# Side-chain variants of a nanobody against an archaeal DUF424 protein

The starting design is a 115-residue nanobody (VHH) that sits across helices and neighbouring loops of its target, an archaeal DUF424 domain-containing protein. All structures and binding changes described here are computational predictions, not measurements.

Target sequence: MYAKKHVKTIDDGSKRSVLALCDATVLGKVLEEGKVFLDLKTNAGFYNGTLVKPLQAQTMLEEALVDAHCSINAVGEKSVSCLAKALPSFKPEKTKSVQGVPHAHVYRV

Starting nanobody sequence: QLQLVESGGGLVQAGGSMRLSCAASRNILDYVMGWHRQAPGKQRELVAKIYRKYPAYADSVKGRFTISRDNTKNTVYLQMNSLKVEDTAVYYCAAEAILEPGTYWGQGTQVTVSS

Co-folded model of the target and the binder:
């Protein structure tokens, strides 16, 4: 799976970050179901970071969760499974799917 | 609701060591646990925090302080070494929820470092 960390400075000078995880098998796809769509082709740049193994992805997630200003964006069965391992109270069965591909967000303020 | 009780504070000479403990009333596995401190007339500041086995530290304490946890006792520790007079503060244990907003705080424990 691919992992990419994004950092943005907001208007008050503070920093916000996102750790993006995406299964390699879904990157570059446009997924659509009803009114919901996941454009991993146009937005491939958000996800196309470093190729990582499941344990490495779990470590990155656990480290990111220490930071209250780091949100998580995970797309794909392997990526969402790693999130559930890093945060056991997260329930993958509650995640939305688009064409059988789950996606999850952990929003931070 | 989660209750946090700090202990281990007191008076110590500069260069000395001290260990703070924070006992939680229930499971802390999915909380970001941390220590904050507030010196007189100053704002409360982060000292250290930990999620699972991964710590993060304020620059002012890196290399001197170590945060750790014992999941079997629902307890978080702050080992403070090479203490300085500027480390004098009330130290607060904190538990930050990840999937919902909110932070639980303890009552604080005084640490006084004399020269």

Numbering is sequential along each chain and follows no antibody scheme. The nanobody's CDR2 residues Lys49, Tyr51, Arg52 and Tyr54 line the target helix spanning Thr59 to Val66, with Tyr51 and Arg52 also reaching the backbone around target Ala86. From CDR1, Val32 touches target Val66, and Asp30 meets the loop from Leu87 to Ser89. From CDR3, Ile98 and Leu99 cover a largely hydrophobic target patch that includes Leu65, Leu87, Phe90 and Val106.

Every edit is in the nanobody. Each variant is built on and compared with the working design, the best one up to that point.

## 1. Asp30His

Asp30His, in CDR1, is predicted to be severely damaging. Aspartate lies against target Leu87, Pro88 and Ser89, hydrogen bonding to both the backbone and side chain of Ser89. The variant cannot be placed confidently on the target. A compact carboxylate probably accepts these bonds in a geometry that the larger imidazole cannot match.

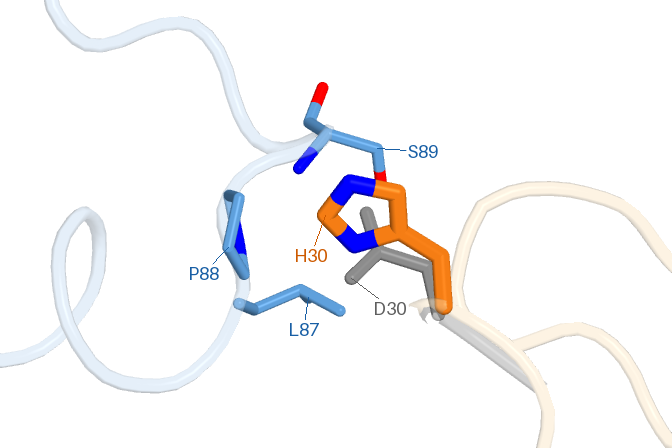
Asp30His is overlaid on the earlier design's pose, with the old side chain gray, the new one orange and target Leu87, Pro88 and Ser89 blue. Dashes in these pictures mark polar contacts in a single prediction; the text counts only contacts that most of the models share.

## 2. Tyr51Val and Arg52Asn

Together, the CDR2 edits Tyr51Val and Arg52Asn are expected to reduce affinity. Tyr51 rests on target Glu62, Leu65 and Val66 and hydrogen bonds to the Ala86 backbone. Arg52 forms a salt bridge with target Glu62 and hydrogen bonds to the backbone of Lys85 and Ala86. Shorter side chains may fail to span these helices, but the variant has no reliable pose, and this comparison cannot separate the edits.

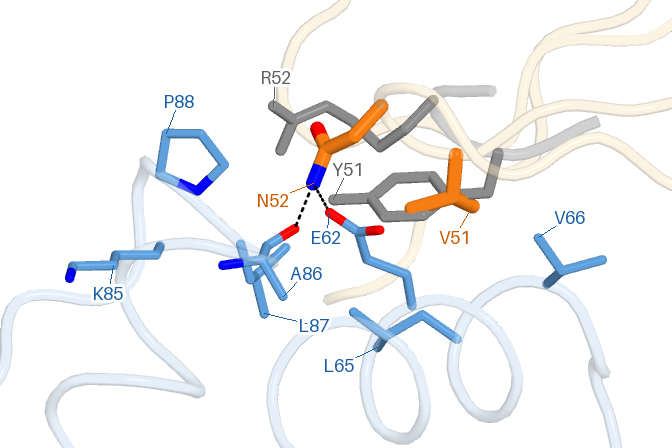
Tyr51Val and Arg52Asn are shown with target Glu62, Leu65, Val66 and Lys85 to Pro88.

## 3. Tyr51Val

Tyr51Val alone is predicted to impair binding. Valine lacks both the ring that covers the target helix and the hydroxyl that reaches Ala86, which may explain why no dependable pose emerges. This edit is enough to cause a decline without Arg52Asn.

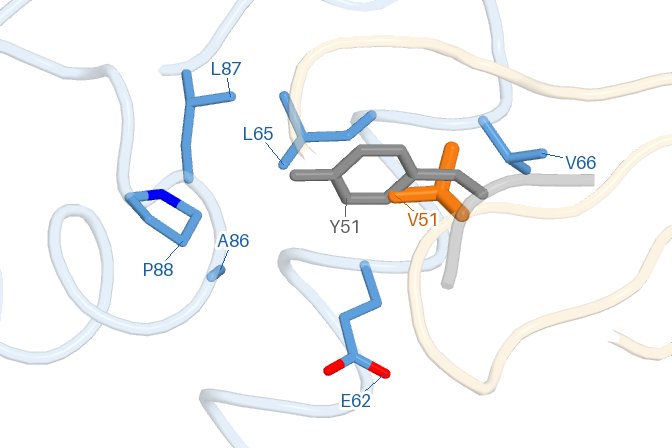
Tyr51Val is shown with target Glu62, Leu65, Val66 and Ala86 to Pro88.

## 4. Ile98Val

For Ile98Val, in CDR3, the predicted effect is negative. Isoleucine nestles against target Leu65 and Leu87, whereas the variant's placement is uncertain. Valine keeps the branched, nonpolar character but is one carbon smaller, so it may leave the space between the leucines underfilled.

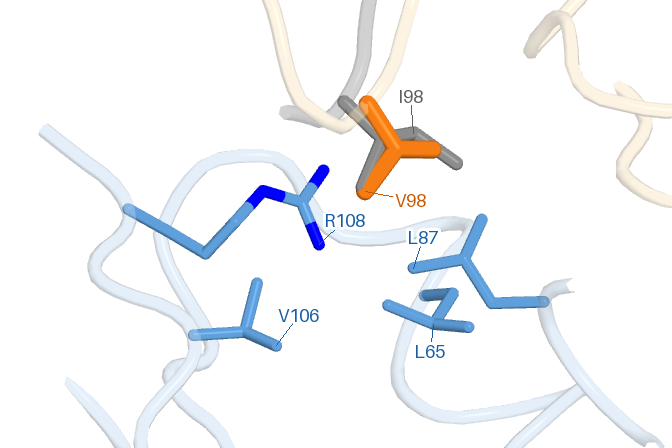
Ile98Val appears beside target Leu65, Leu87, Val106 and Arg108.

## 5. Tyr51Leu

Tyr51Leu is expected to hurt considerably. Tyrosine's contacts with target Glu62, Leu65, Val66 and Ala86 give way to a poorly defined complex. Since neither valine nor the larger leucine substitutes for it, hydrophobicity alone seems insufficient. The flat ring, the hydroxyl or both probably matter.

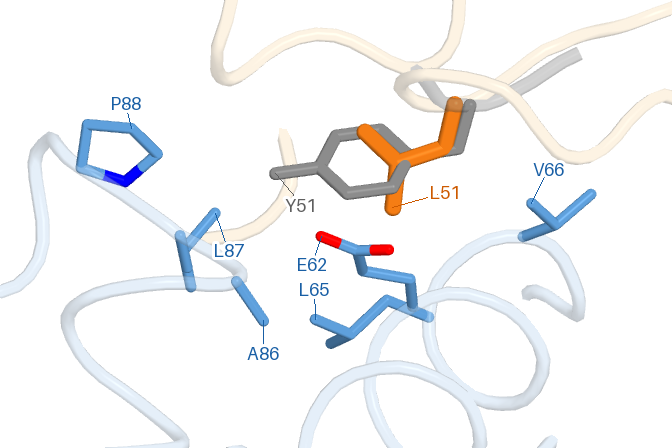
Tyr51Leu is drawn with target Glu62, Leu65, Val66 and Ala86 to Pro88.

## 6. Pro101Lys

Pro101Lys, in CDR3, is predicted to be highly advantageous, and the variant becomes the working design. Neither proline nor lysine holds a steady contact with the target, but nanobody Glu96 gains a salt bridge to target Arg108. Removing proline's backbone constraint may let CDR3 settle into a more suitable shape, although the added charge could also contribute.

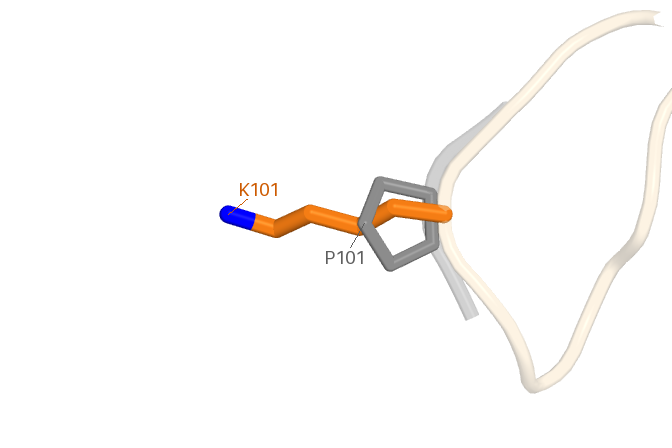
Pro101Lys is shown with no target residue near enough to draw.

## 7. Tyr51Val

With Lys101 in place, Tyr51Val is expected to reduce affinity sharply. The tyrosine linking target Glu62, Leu65 and Val66 to Ala86 is gone, and again no trustworthy pose results. The CDR3 improvement apparently cannot compensate for this loss in CDR2.

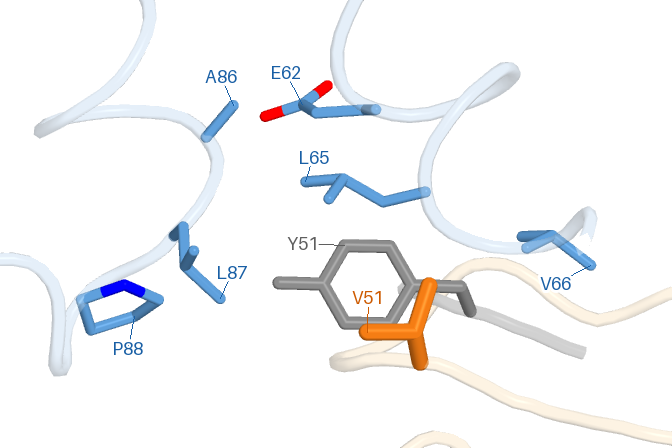
Tyr51Val appears with target Glu62, Leu65, Val66 and Ala86 to Pro88.

## 8. Lys49Met

The predicted effect of Lys49Met, in CDR2, is strongly negative. Lysine leans on target Val66 and hydrogen bonds to its backbone, while the variant has no well-defined placement. Methionine offers a similarly long, flexible chain without the charged amine, suggesting that lysine's polar tip is the important feature.

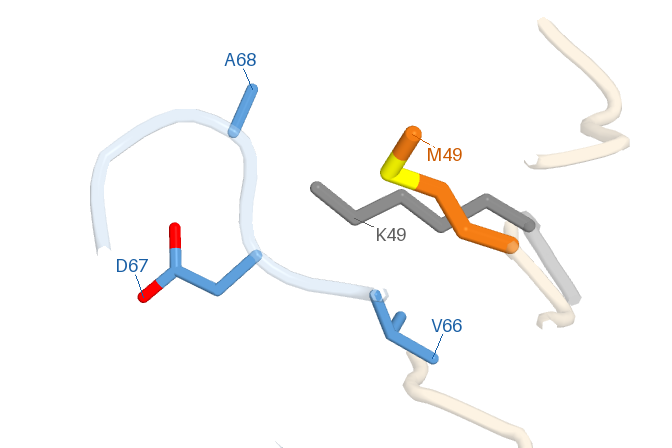
Lys49Met is shown near target Val66, Asp67 and Ala68.

## 9. Tyr51Phe and Glu96Val

Combining Tyr51Phe with the CDR3 edit Glu96Val is predicted to impair binding greatly. Phenylalanine still covers target Glu62, Leu65 and Val66 but loses the hydrogen bond to Ala86, and valine forfeits the salt bridge to Arg108. Elsewhere, nanobody Lys101 gains contact with target Val109, and nanobody Leu99 leaves target Val106. The lost polar interactions are plausible causes, though their shares cannot be separated.

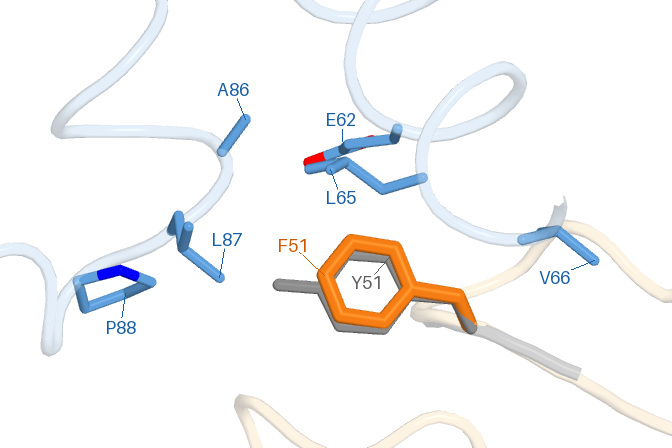
Tyr51Phe is shown with target Glu62, Leu65, Val66 and Ala86 to Pro88.

## 10. Ala56Val

Ala56Val, in CDR2, is predicted to be tolerated, with essentially no change, and the working design stays as it is. Alanine only grazes target Val66, whereas valine packs against it. However, the salt bridge from nanobody Glu96 to target Arg108 disappears, perhaps offsetting the added hydrophobic contact.

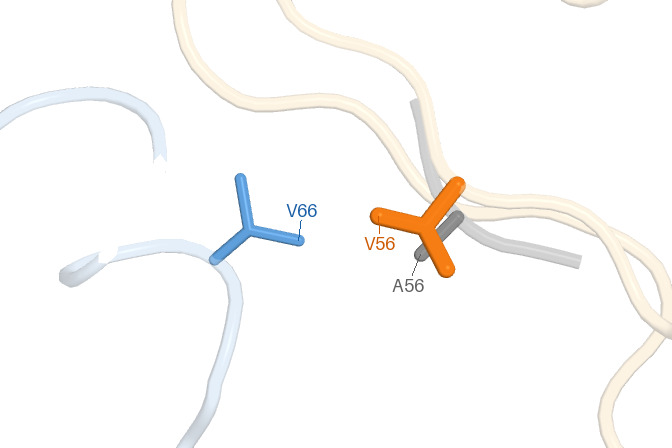
Ala56Val is drawn beside target Val66.

## 11. Ala56Val and Leu99Met

Pairing Ala56Val with the CDR3 edit Leu99Met is expected to enhance affinity, and both enter the working design. Val56 again meets target Val66, while Met99 touches the same target residues as leucine: Leu87, Ser89, Phe90 and Val106. This time the nanobody's Glu96 salt bridge survives. Because Ala56Val alone is neutral, the gain seems to depend on methionine, alone or in combination. Its flexible chain may fit the patch more comfortably.

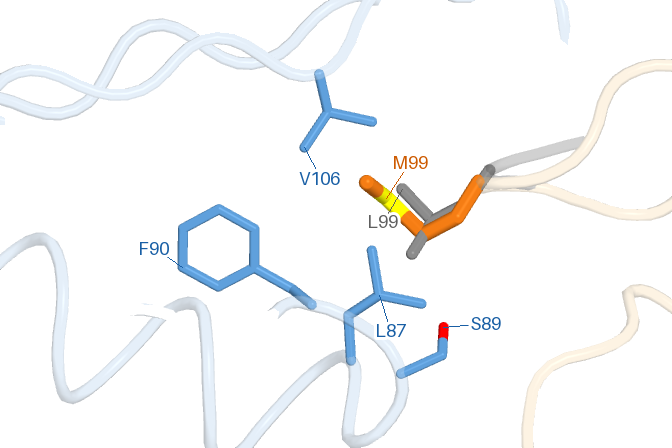
Leu99Met is shown with target Leu87, Ser89, Phe90 and Val106.

## 12. Ile98Phe

Ile98Phe is predicted to be very damaging. Isoleucine fits against target Leu65 and Leu87, but the phenylalanine variant finds no convincing pose. The rigid ring may be too bulky. Taken with the valine result, this suggests a site with narrow tolerance for size and shape.

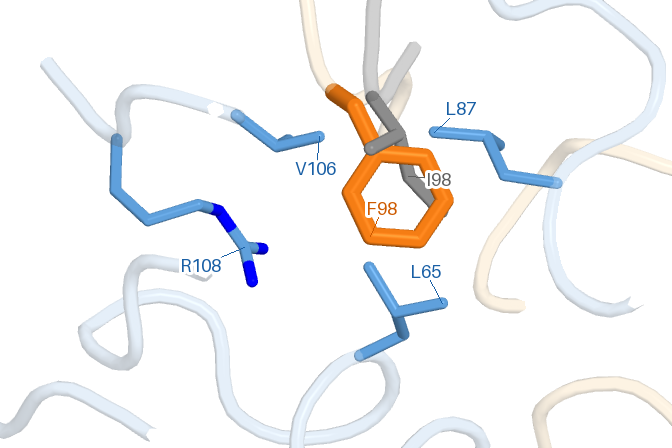
Ile98Phe appears with target Leu65, Leu87, Val106 and Arg108.

## 13. Arg52Asn and Met99Leu

Arg52Asn with the reversion Met99Leu has a roughly neutral predicted effect, and neither edit is kept. Asn52 stays against target Glu62 and hydrogen bonds to it, replacing arginine's bond to the Ala86 backbone. Leu99 retains target Leu87, Ser89 and Phe90 but not Val106. Nanobody Tyr54 gains a hydrogen bond to target Glu63 and contact with Val66, while nanobody Asp30 loses target Pro88. These changes may balance out, and arginine appears dispensable in this setting.

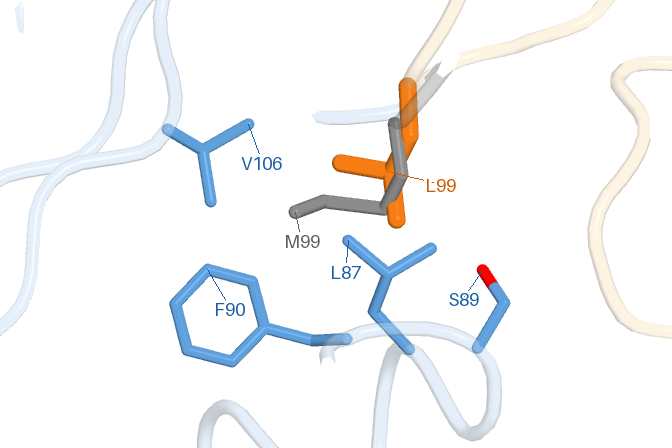
Met99Leu is drawn with target Leu87, Ser89, Phe90 and Val106.

## 14. Glu96Phe

Glu96Phe is expected to hurt. Glutamate pairs with target Arg108, whereas phenylalanine makes no lasting target contact. With no second edit involved, the result supports the inference that a negative charge suits this position better than hydrophobic bulk.

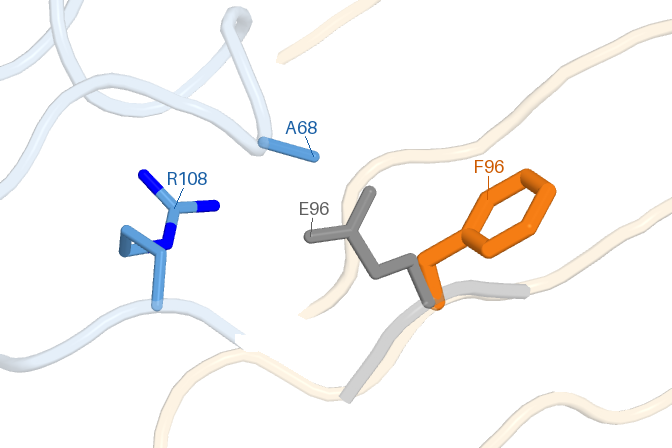
Glu96Phe is shown near target Ala68 and Arg108.

## 15. Lys53Ser

Lys53Ser, in CDR2, is predicted to improve binding and joins the working design. Lysine has no consistent target contact, while Ser53 hydrogen bonds through its backbone to target Glu62. Neighbouring Tyr54 gains a hydrogen bond to target Glu63 and contact with Val66, although nanobody Met99 loses target Val106. The smaller side chain may act indirectly, letting CDR2 sit more snugly on the helix.

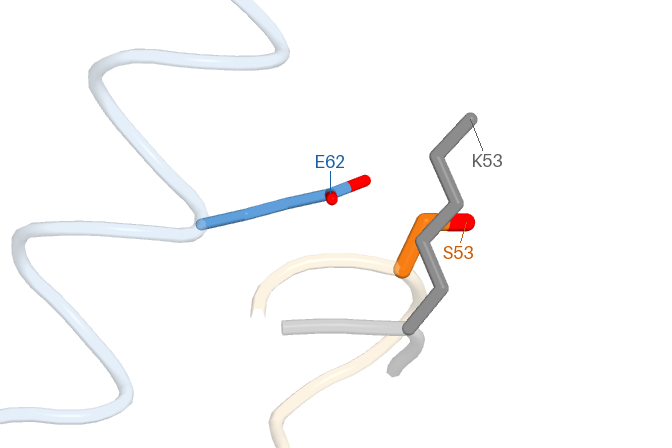
Lys53Ser appears beside target Glu62.

## 16. Tyr51Val and Lys101Pro

For Tyr51Val with the reversion Lys101Pro, the predicted effect is strongly negative. In the working design, Tyr51 links the target's Glu62 helix to Ala86, and Lys101 merely brushes target Val109. The variant cannot be positioned reliably. Earlier single edits favor both tyrosine and lysine, so both losses probably contribute.

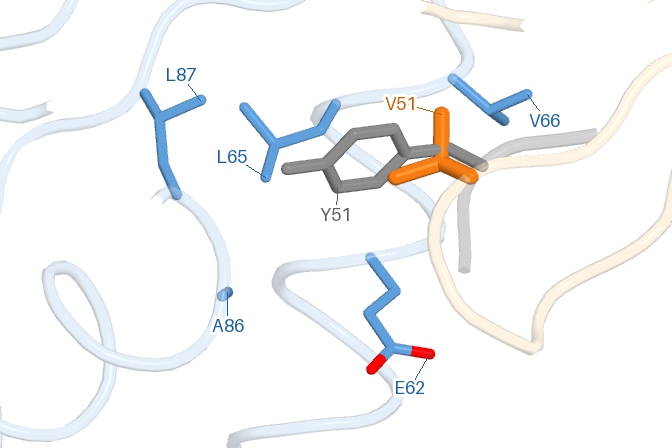
Tyr51Val is shown with target Glu62, Leu65, Val66, Ala86 and Leu87.

## The final design and what the target favors

The best design overall is variant 15, which carries Lys53Ser, Ala56Val, Leu99Met and Pro101Lys. It is predicted to bind far better than the starting design, with a confidently modelled interface.

Final nanobody sequence: QLQLVESGGGLVQAGGSMRLSCAASRNILDYVMGWHRQAPGKQRELVAKIYRSYPVYADSVKGRFTISRDNTKNTVYLQMNSLKVEDTAVYYCAAEAIMEKGTYWGQGTQVTVSS

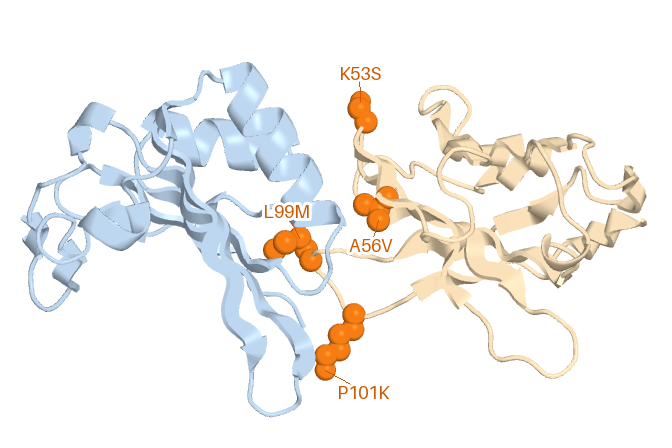
The final complex shows the target in pale blue and the nanobody in pale orange, with side chains that differ from the start as orange spheres.

Along the target helix from Thr59 to Val66, the predictions favor a CDR2 that combines packing with hydrogen bonds. Nanobody Tyr51 supplies a ring and a hydroxyl, Lys49 offers an amine to the target backbone, and Tyr54 extends the contact, though it is not varied here. A small serine is favored at 53, valine is accommodated at 56, and position 52 appears more permissive.

At the target's loops and hydrophobic patch, the predictions favor a compact hydrogen-bond acceptor at nanobody position 30, isoleucine at 98 and a flexible methionine at 99, at least alongside Val56. They also favor an acid at 96 to meet target Arg108, and lysine over proline at 101.

The changes to avoid, by these predictions, are valine or leucine at 51, histidine at 30, nonpolar replacements at 49 or 96, a smaller or bulkier residue at 98, and proline at 101.